The target is bL17, a protein of the large subunit of the bacterial ribosome. The site is a largely helical surface where lysines and arginines lie among hydrophobic patches.

Target sequence: MRNRKLGRTADHRKALLRNMATSVIQYGQIETTEMKAKEVSAVVDSLVTLAKRGDLHARRQAAAYVRNIEVDENGTTALQKLFNEIGPEYADRTGGYTRVVKTRIRRGDAAPMAIVEFVK

Starting minibinder, 87 residues: SEYLRQQIEFARDILEEMPNSSEVLAQVIAKAEERDYKEVVKLLKEYLDENASALSDDESFEVMVLIKLFGSEAVEYAEEQAAAQNQ

Backbone model:
Amino acid sequence: MRNRKLGRTADHRKALLRNMATSVIQYGQIETTEMKAKEVSAVVDSLVTLAKRGDLHARRQAAAYVRNIEVDENGTTALQKLFNEIGPEYADRTGGYTRVVKTRIRRGDAAPMAIVEFVK
Amino acid sequence: SEYLRQQIEFARDILEEMPNSSEVLAQVIAKAEERDYKEVVKLLKEYLDENASALSDDESFEVMVLIKLFGSEAVEYAEEQAAAQNQ
Repeated sequence: MRNRKLGRTADHRKALLRNMATSVIQYGQIETTEMKAKEVSAVVDSLVTLAKRGDLHARRQAAAYVRNIEVDENGTTALQKLFNEIGPEYADRTGGYTRVVKTRIRRGDAAPMAIVEFVK
Repeated sequence: SEYLRQQIEFARDILEEMPNSSEVLAQVIAKAEERDYKEVVKLLKEYLDENASALSDDESFEVMVLIKLFGSEAVEYAEEQAAAQNQ
């Protein structure tokens, strides 16, 4: 276990990325700042790569990252959706499972915004 | 350049405490500043291969995330250059 200073930006960024990646699995898309959208796109694409492998090791790696939440009324977890639905959906695609679509400039701070979403 | 700064900080946040990473981090920063994203991807893949036994599963996954991020930047940059030449 590393001795890290409390409140490091890196630790908060990683927690935010885990939450946002899980939301993309759950809802199919999210809106955030452009840079965060690109980071989330890279995370989700990496998770889909693991889901396409589908072996026990891949499931353990993904499980350490994806939040343990239920994404539908049948009790399906985000991890189950990733491996049982999303992975097979992209079996014939070799990469680029999500895209980042620039949307608008946010008024208060002029942040460039984007949607990260699965490619159909 | 704010976007470039954020890319570099993301790479630093991931790599700086990983095993044997000081050289690859310096190289990634230098090549990202040159917009040589294909070389960044190559460096990261080599680092992952050379250090596979020293990296935890979480660390290996985070290197894969960087590879995908900079791979996307390589494609986007190449498309931007092609569009600029067609004007």

The binder meets the site mainly through its first and fourth helices. Each step makes one or two substitutions in the incumbent, the best design so far, and is compared with it. All structures and outcomes here are computed from modelled interfaces, not measured.

## Step 1: Q6E

Binder Gln6, in helix 1, rests against target Met35. Q6E is predicted to leave binding about unchanged, so the starting design stays. Glu6 keeps that contact and forms a salt bridge with target Arg13, but also sits near target Glu39. Attraction and repulsion may cancel.

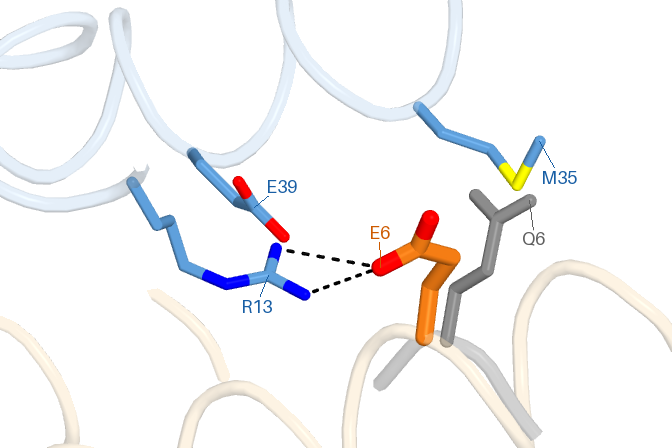
Q6E near target Arg13, Met35 and Glu39, with the old side chain gray, the new one orange and target residues blue. Each close-up shows one of several predicted models, with close polar atoms joined by dashes; a bond that most other predictions lack is treated as absent in the text.

## Step 2: F10D and M18W

Binder Phe10, in helix 1, touches target Arg13, Leu17 and Glu39, while loop residue Met18 grazes target Arg2. Together, F10D and M18W are predicted to impair binding severely and are dropped. Asp10 pairs with Arg13 but gives up the ring's packing, and Trp18 finds no stable partner. Lost nonpolar contact is a plausible cause, though neither substitution is tested alone.

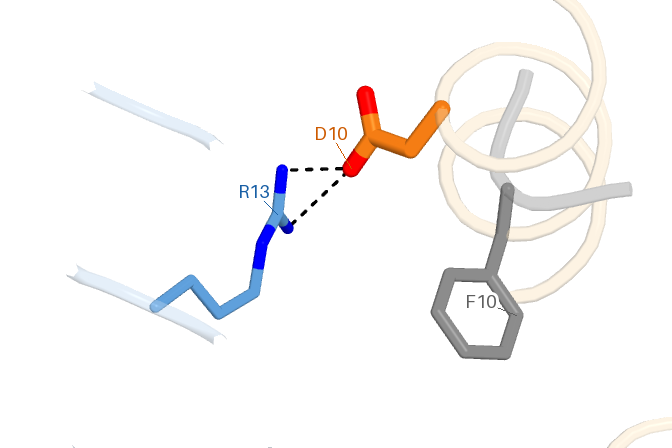
F10D beside target Arg13, with the old binder superimposed on the new pose.

## Step 3: F61I and E62D

In helix 4, binder Phe61 nestles among target Val43, Ser46, Leu47, Leu50 and Tyr65, and its neighbor Glu62 pairs with target Lys14. F61I with E62D is predicted to be very damaging, and the incumbent stands. Asp62 retains the salt bridge, but Ile61 reaches only target Leu50, Gln61 and Tyr65. The shorter, branched side chain probably fills the pocket less well.

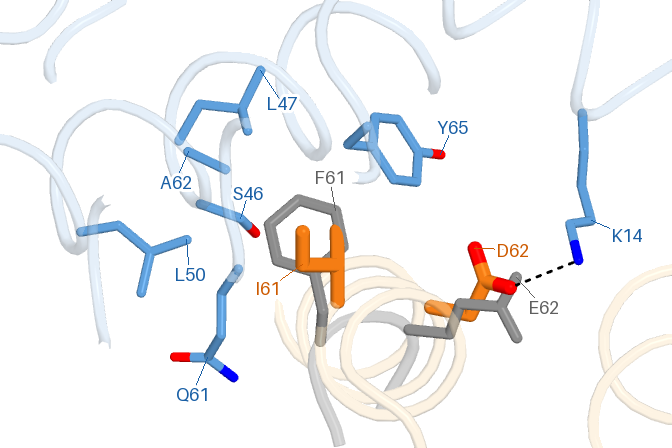
F61I and E62D with target residues including Lys14, Leu47, Leu50 and Tyr65.

## Step 4: Y3E

Binder Tyr3, early in helix 1, lies against target Met35 and Lys38 and hydrogen-bonds to the lysine. Y3E is predicted to improve binding, and this variant becomes the incumbent. Glu3 forms a salt bridge with Lys38, while binder Glu16 and Glu17 lose theirs with target Arg8. The new charge pair may outweigh those losses, at least in this background.

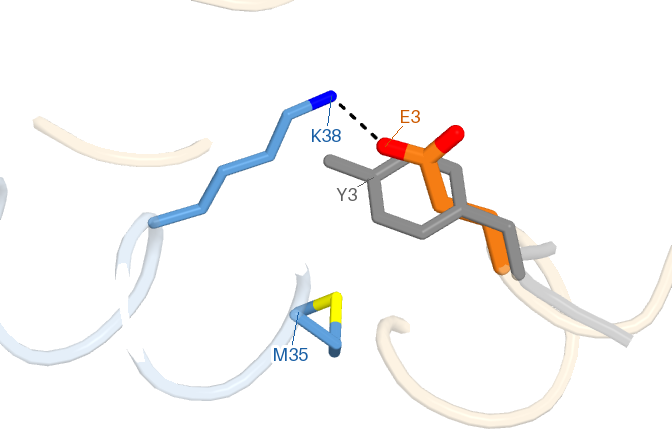
Y3E beside target Met35 and Lys38.

## Step 5: Q6E and L69F

Q6E returns, now with L69F in helix 4. Binder Gln6 touches target Met35, and Leu69 touches target Lys38 and Ala42. The combination is predicted to be advantageous, and both substitutions are carried forward. Glu6 stays against Met35, while Phe69 spreads across target Met35, Lys38, Glu39 and Ala42. Since Q6E alone made little difference earlier, the broader ring is the likelier contributor.

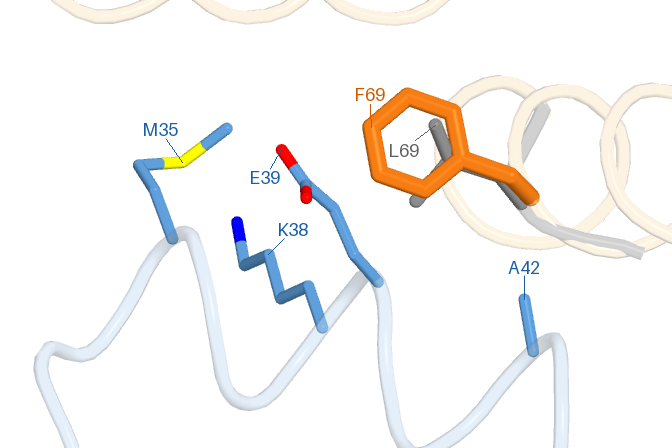
L69F with target Met35, Lys38, Glu39 and Ala42.

## Step 6: D58L and M64I

In helix 4, binder Asp58 only brushes target Ala64 and Tyr65, and binder Met64 contacts target Leu50. Binding is predicted to improve with D58L and M64I, so both join the incumbent. Leu58 settles against Ala64 and Tyr65, Ile64 just skims target Ser46, and binder Asp13 gains contact with target Lys14. Replacing a charge with a hydrocarbon beside a nonpolar patch could explain the gain, although the two substitutions are not separated.

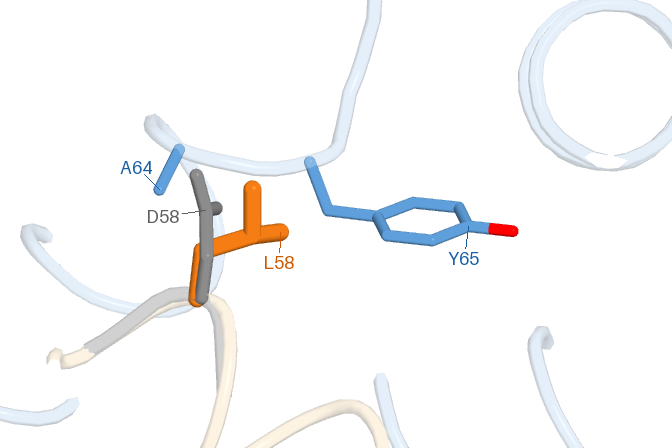
D58L beside target Ala64 and Tyr65.

## Step 7: D57Q and F61G

Binder Asp57, in helix 4, meets target Gln61 through packing and a backbone hydrogen bond, while binder Phe61 occupies its pocket. D57Q with F61G is predicted to impair binding greatly, and neither is kept. The variant cannot be placed reliably on the target, so its contacts are unknown. Glycine would be expected to empty the pocket and may also loosen the helix.

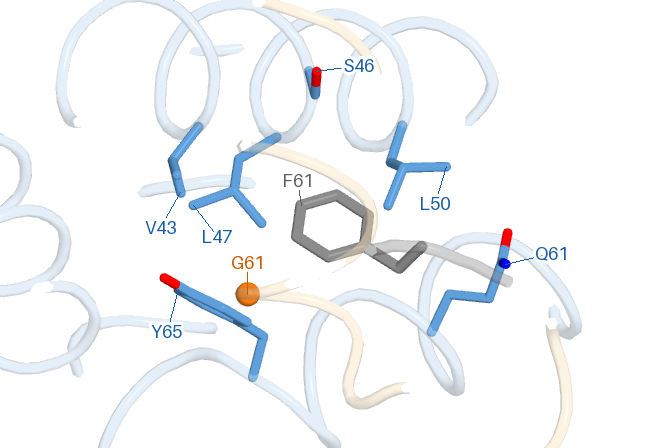
F61G, overlaid on the earlier design's pose, with target residues including Val43, Leu47, Leu50 and Tyr65.

## Step 8: D57L and F61V

The same binder residues, Asp57 by target Gln61 and Phe61 in the pocket, now receive D57L and F61V. This pair is predicted to be highly damaging and is set aside. Leu57 lies against target Arg60 and Gln61, while Val61 touches Gln61 and none of the ring's former partners. Hydrophobic character alone seems insufficient at binder position 61, where size and shape probably matter too.

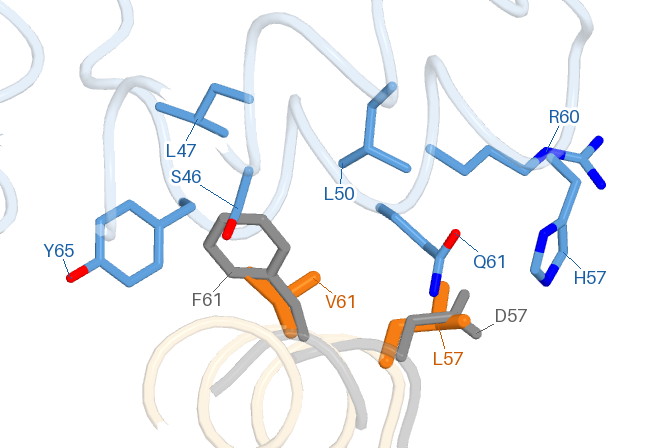
F61V and D57L with target residues including Leu50, Arg60, Gln61 and Tyr65.

## Step 9: F10K and D13Q

In helix 1 of the incumbent, Phe10 contacts target Leu17 and Glu39. Binder Asp13 touches target Ala10 and Lys14 and forms a salt bridge with target Arg13. F10K plus D13Q is predicted to impair binding sharply, leaving the incumbent in place. No dependable bound arrangement emerges. The pair may suffer from removing both a nonpolar contact and an acid while adding positive charge near a basic surface.

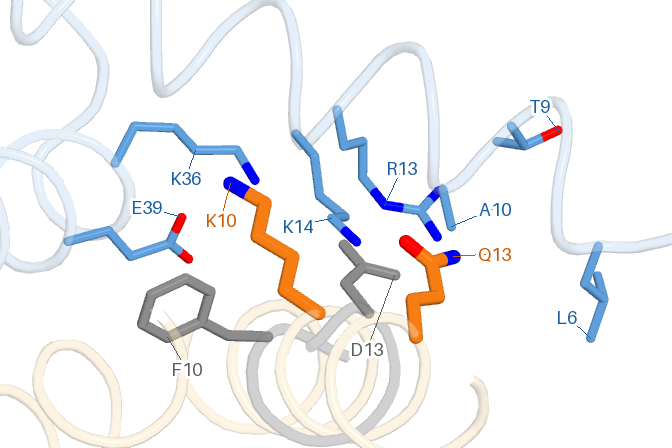
D13Q and F10K, overlaid on the earlier design's pose, near target Ala10, Arg13, Lys14 and Glu39.

## Step 10: F10Y and K68R

Binder Phe10 sits against target Leu17 and Glu39, and Lys68, in helix 4, against target Ala42 and Asp45. F10Y and K68R are predicted to be tolerated, with no clear gain, and are not adopted. Tyr10 preserves the ring's contacts. Arg68 keeps those of the lysine and adds hydrogen bonds to target Ser46 and Thr49. Such bonds may bring little when they merely replace bonds to water.

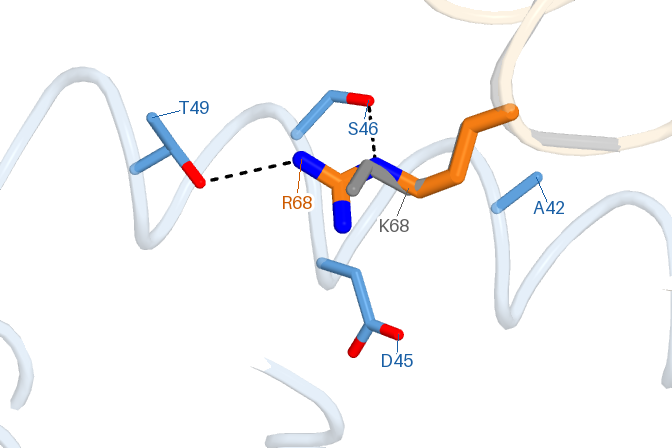
K68R with target Ala42, Asp45, Ser46 and Thr49.

## Step 11: E3Y and G71S

Binder Glu3 touches target Met35 and pairs with Lys38, whereas Gly71, in helix 4, has no lasting target contact. The predicted effect of E3Y with G71S is roughly neutral, so the incumbent remains. Tyr3 recovers its original packing and hydrogen bond, and Ser71 stays out of the interface. The contacts do not explain why reversing step 4 costs so little. Glutamate's advantage may depend on the surrounding sequence.

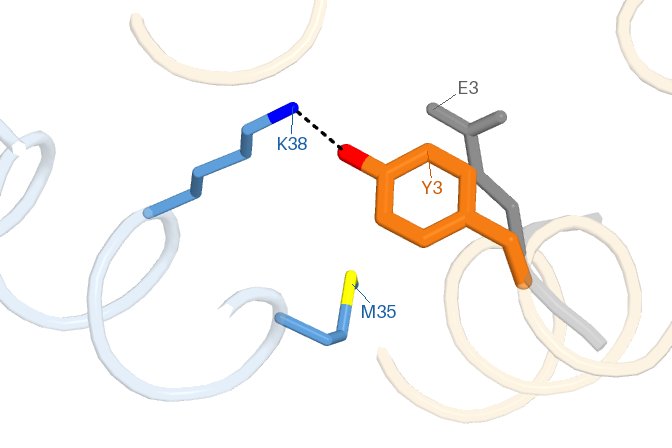
E3Y beside target Met35 and Lys38.

## Step 12: F10L and E76S

Binder Phe10 meets target Leu17 and Glu39, and Glu76, in helix 4, forms a salt bridge with target Lys38. F10L with E76S is predicted to be tolerated but does not displace the incumbent. Leu10 holds on to Glu39 only, and Ser76 has no consistent partner. Leucine may supply enough nonpolar bulk, while binder Glu3 and Glu73 may already satisfy Lys38.

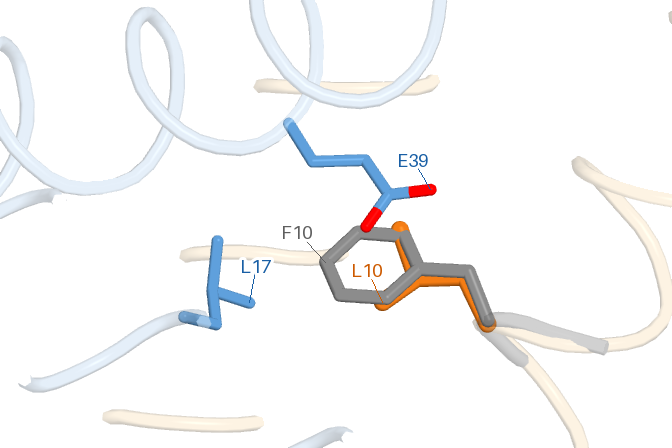
F10L with target Leu17 and Glu39.

## Step 13: E9Q and D13F

Binder Glu9 and Asp13, in helix 1, both form salt bridges with target Arg13, and Asp13 also touches target Ala10 and Lys14. E9Q and D13F together are predicted to be severely damaging and are discarded. Gln9 scarcely reaches Arg13, while Phe13 lies against Ala10, Arg13 and Lys14. Aromatic packing apparently cannot make up for removing both acids from this basic patch.

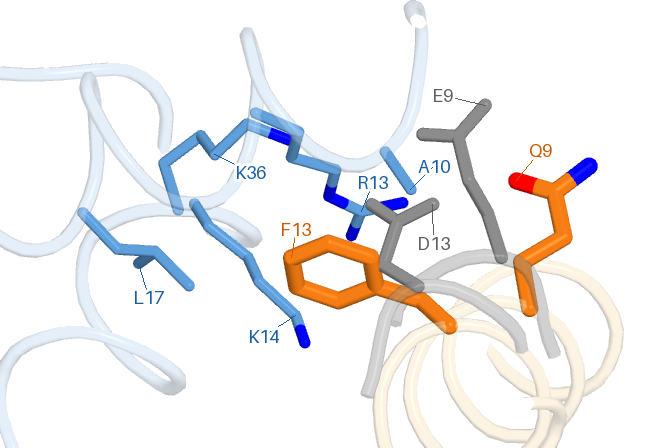
D13F and E9Q with target residues including Ala10, Arg13 and Lys14.

## Step 14: F10Y and V65Y

Binder Phe10 contacts target Leu17 and Glu39, and Val65, in helix 4, fits against target Ala42 and Val43. With F10Y and V65Y, binding is predicted to be greatly impaired, and the incumbent holds. The modelled placement is too uncertain to assign contacts. Because F10Y was tolerated in step 10, suspicion falls on V65Y, whose large ring may not fit between the helices.

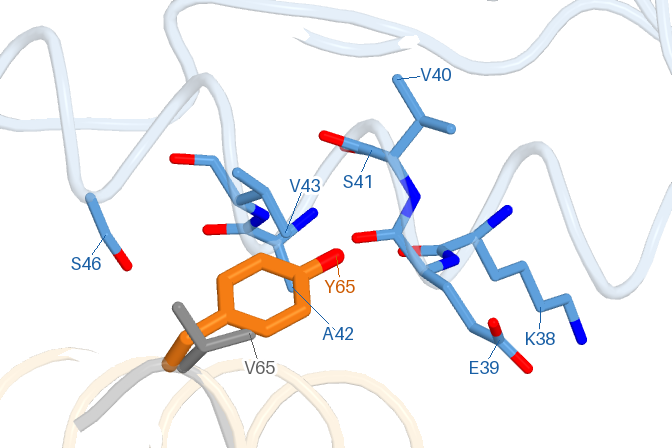
V65Y, overlaid on the earlier design's pose, with target residues including Glu39, Ala42, Val43 and Ser46.

## Step 15: F61T and E62M

Binder Phe61 fills its pocket, while Glu62 now makes only glancing contact with target Lys14. F61T and E62M are predicted to impair binding heavily, so neither is retained. Thr61 hydrogen-bonds to target Gln61 in place of the pocket contacts, and Met62 leans on target Tyr65. As with the other replacements of Phe61, an underfilled pocket is the likely cost.

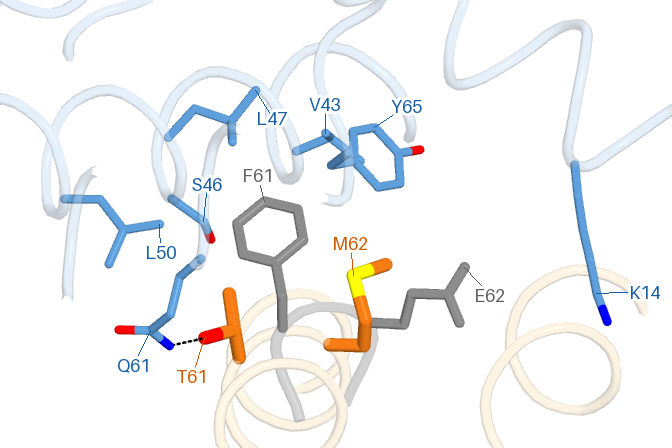
F61T and E62M with target residues including Lys14, Leu50, Gln61 and Tyr65.

## Step 16: D57H and F69W

Binder Asp57 has its packing and backbone hydrogen bond with target Gln61, and Phe69 covers target Lys38 and Glu39. D57H with F69W is predicted to be very damaging, and the incumbent is unchanged. His57 still touches Gln61 but lacks the hydrogen bond, while Trp69 keeps the ring's contacts and adds target Ala42. These modest changes do not readily explain so large an effect.

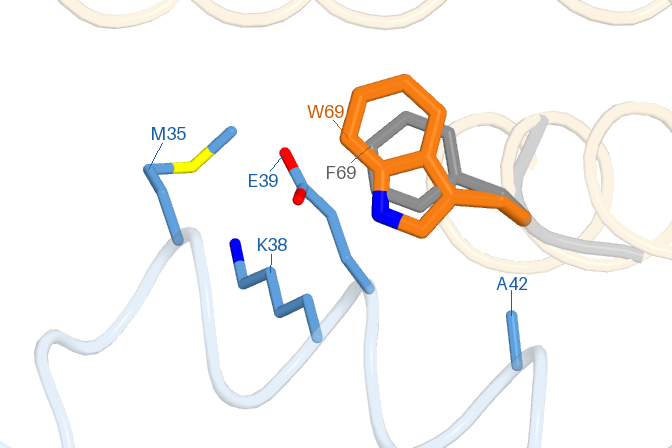
F69W with target Met35, Lys38, Glu39 and Ala42.

## The resulting design

The best design is the incumbent from step 6, carrying Y3E, Q6E, D58L, M64I and L69F. It is predicted to bind far better than the start, and its interface is modelled with confidence.

Final sequence: SEELREQIEFARDILEEMPNSSEVLAQVIAKAEERDYKEVVKLLKEYLDENASALSDLESFEVIVLIKFFGSEAVEYAEEQAAAQNQ

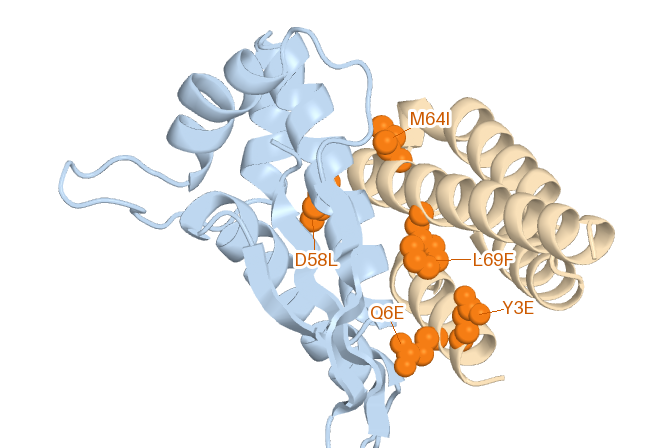
The final complex, with the target pale blue, the binder pale orange and side chains that differ from the start as orange spheres.

## What this target wants

Along binder helix 4, the predictions favor nonpolar side chains matched to the available space. Phe61 fills the pocket formed by target Val43, Ser46, Leu47, Leu50 and Tyr65. Around it, binder Leu58 covers target Ala64 and Tyr65, compact Val65 fits against target Ala42 and Val43, and Phe69 lies over target Lys38 and Glu39.

Along binder helix 1, they favor acids at positions 9 and 13, facing target Arg13, and a sizeable, largely nonpolar residue at position 10, where phenylalanine, tyrosine and leucine all appear acceptable. Binder Glu3, Glu73 and Glu76 surround target Lys38, though positions 3 and 76 show some latitude, as does the choice of lysine or arginine at 68.

The predictions disfavor variants that shrink binder Phe61, put a bulky ring at 65, place a charge at 10, remove both acids facing target Arg13, or combine His57 with Trp69. Each warning rests on paired substitutions, and the most consistent is against giving up the ring at binder position 61.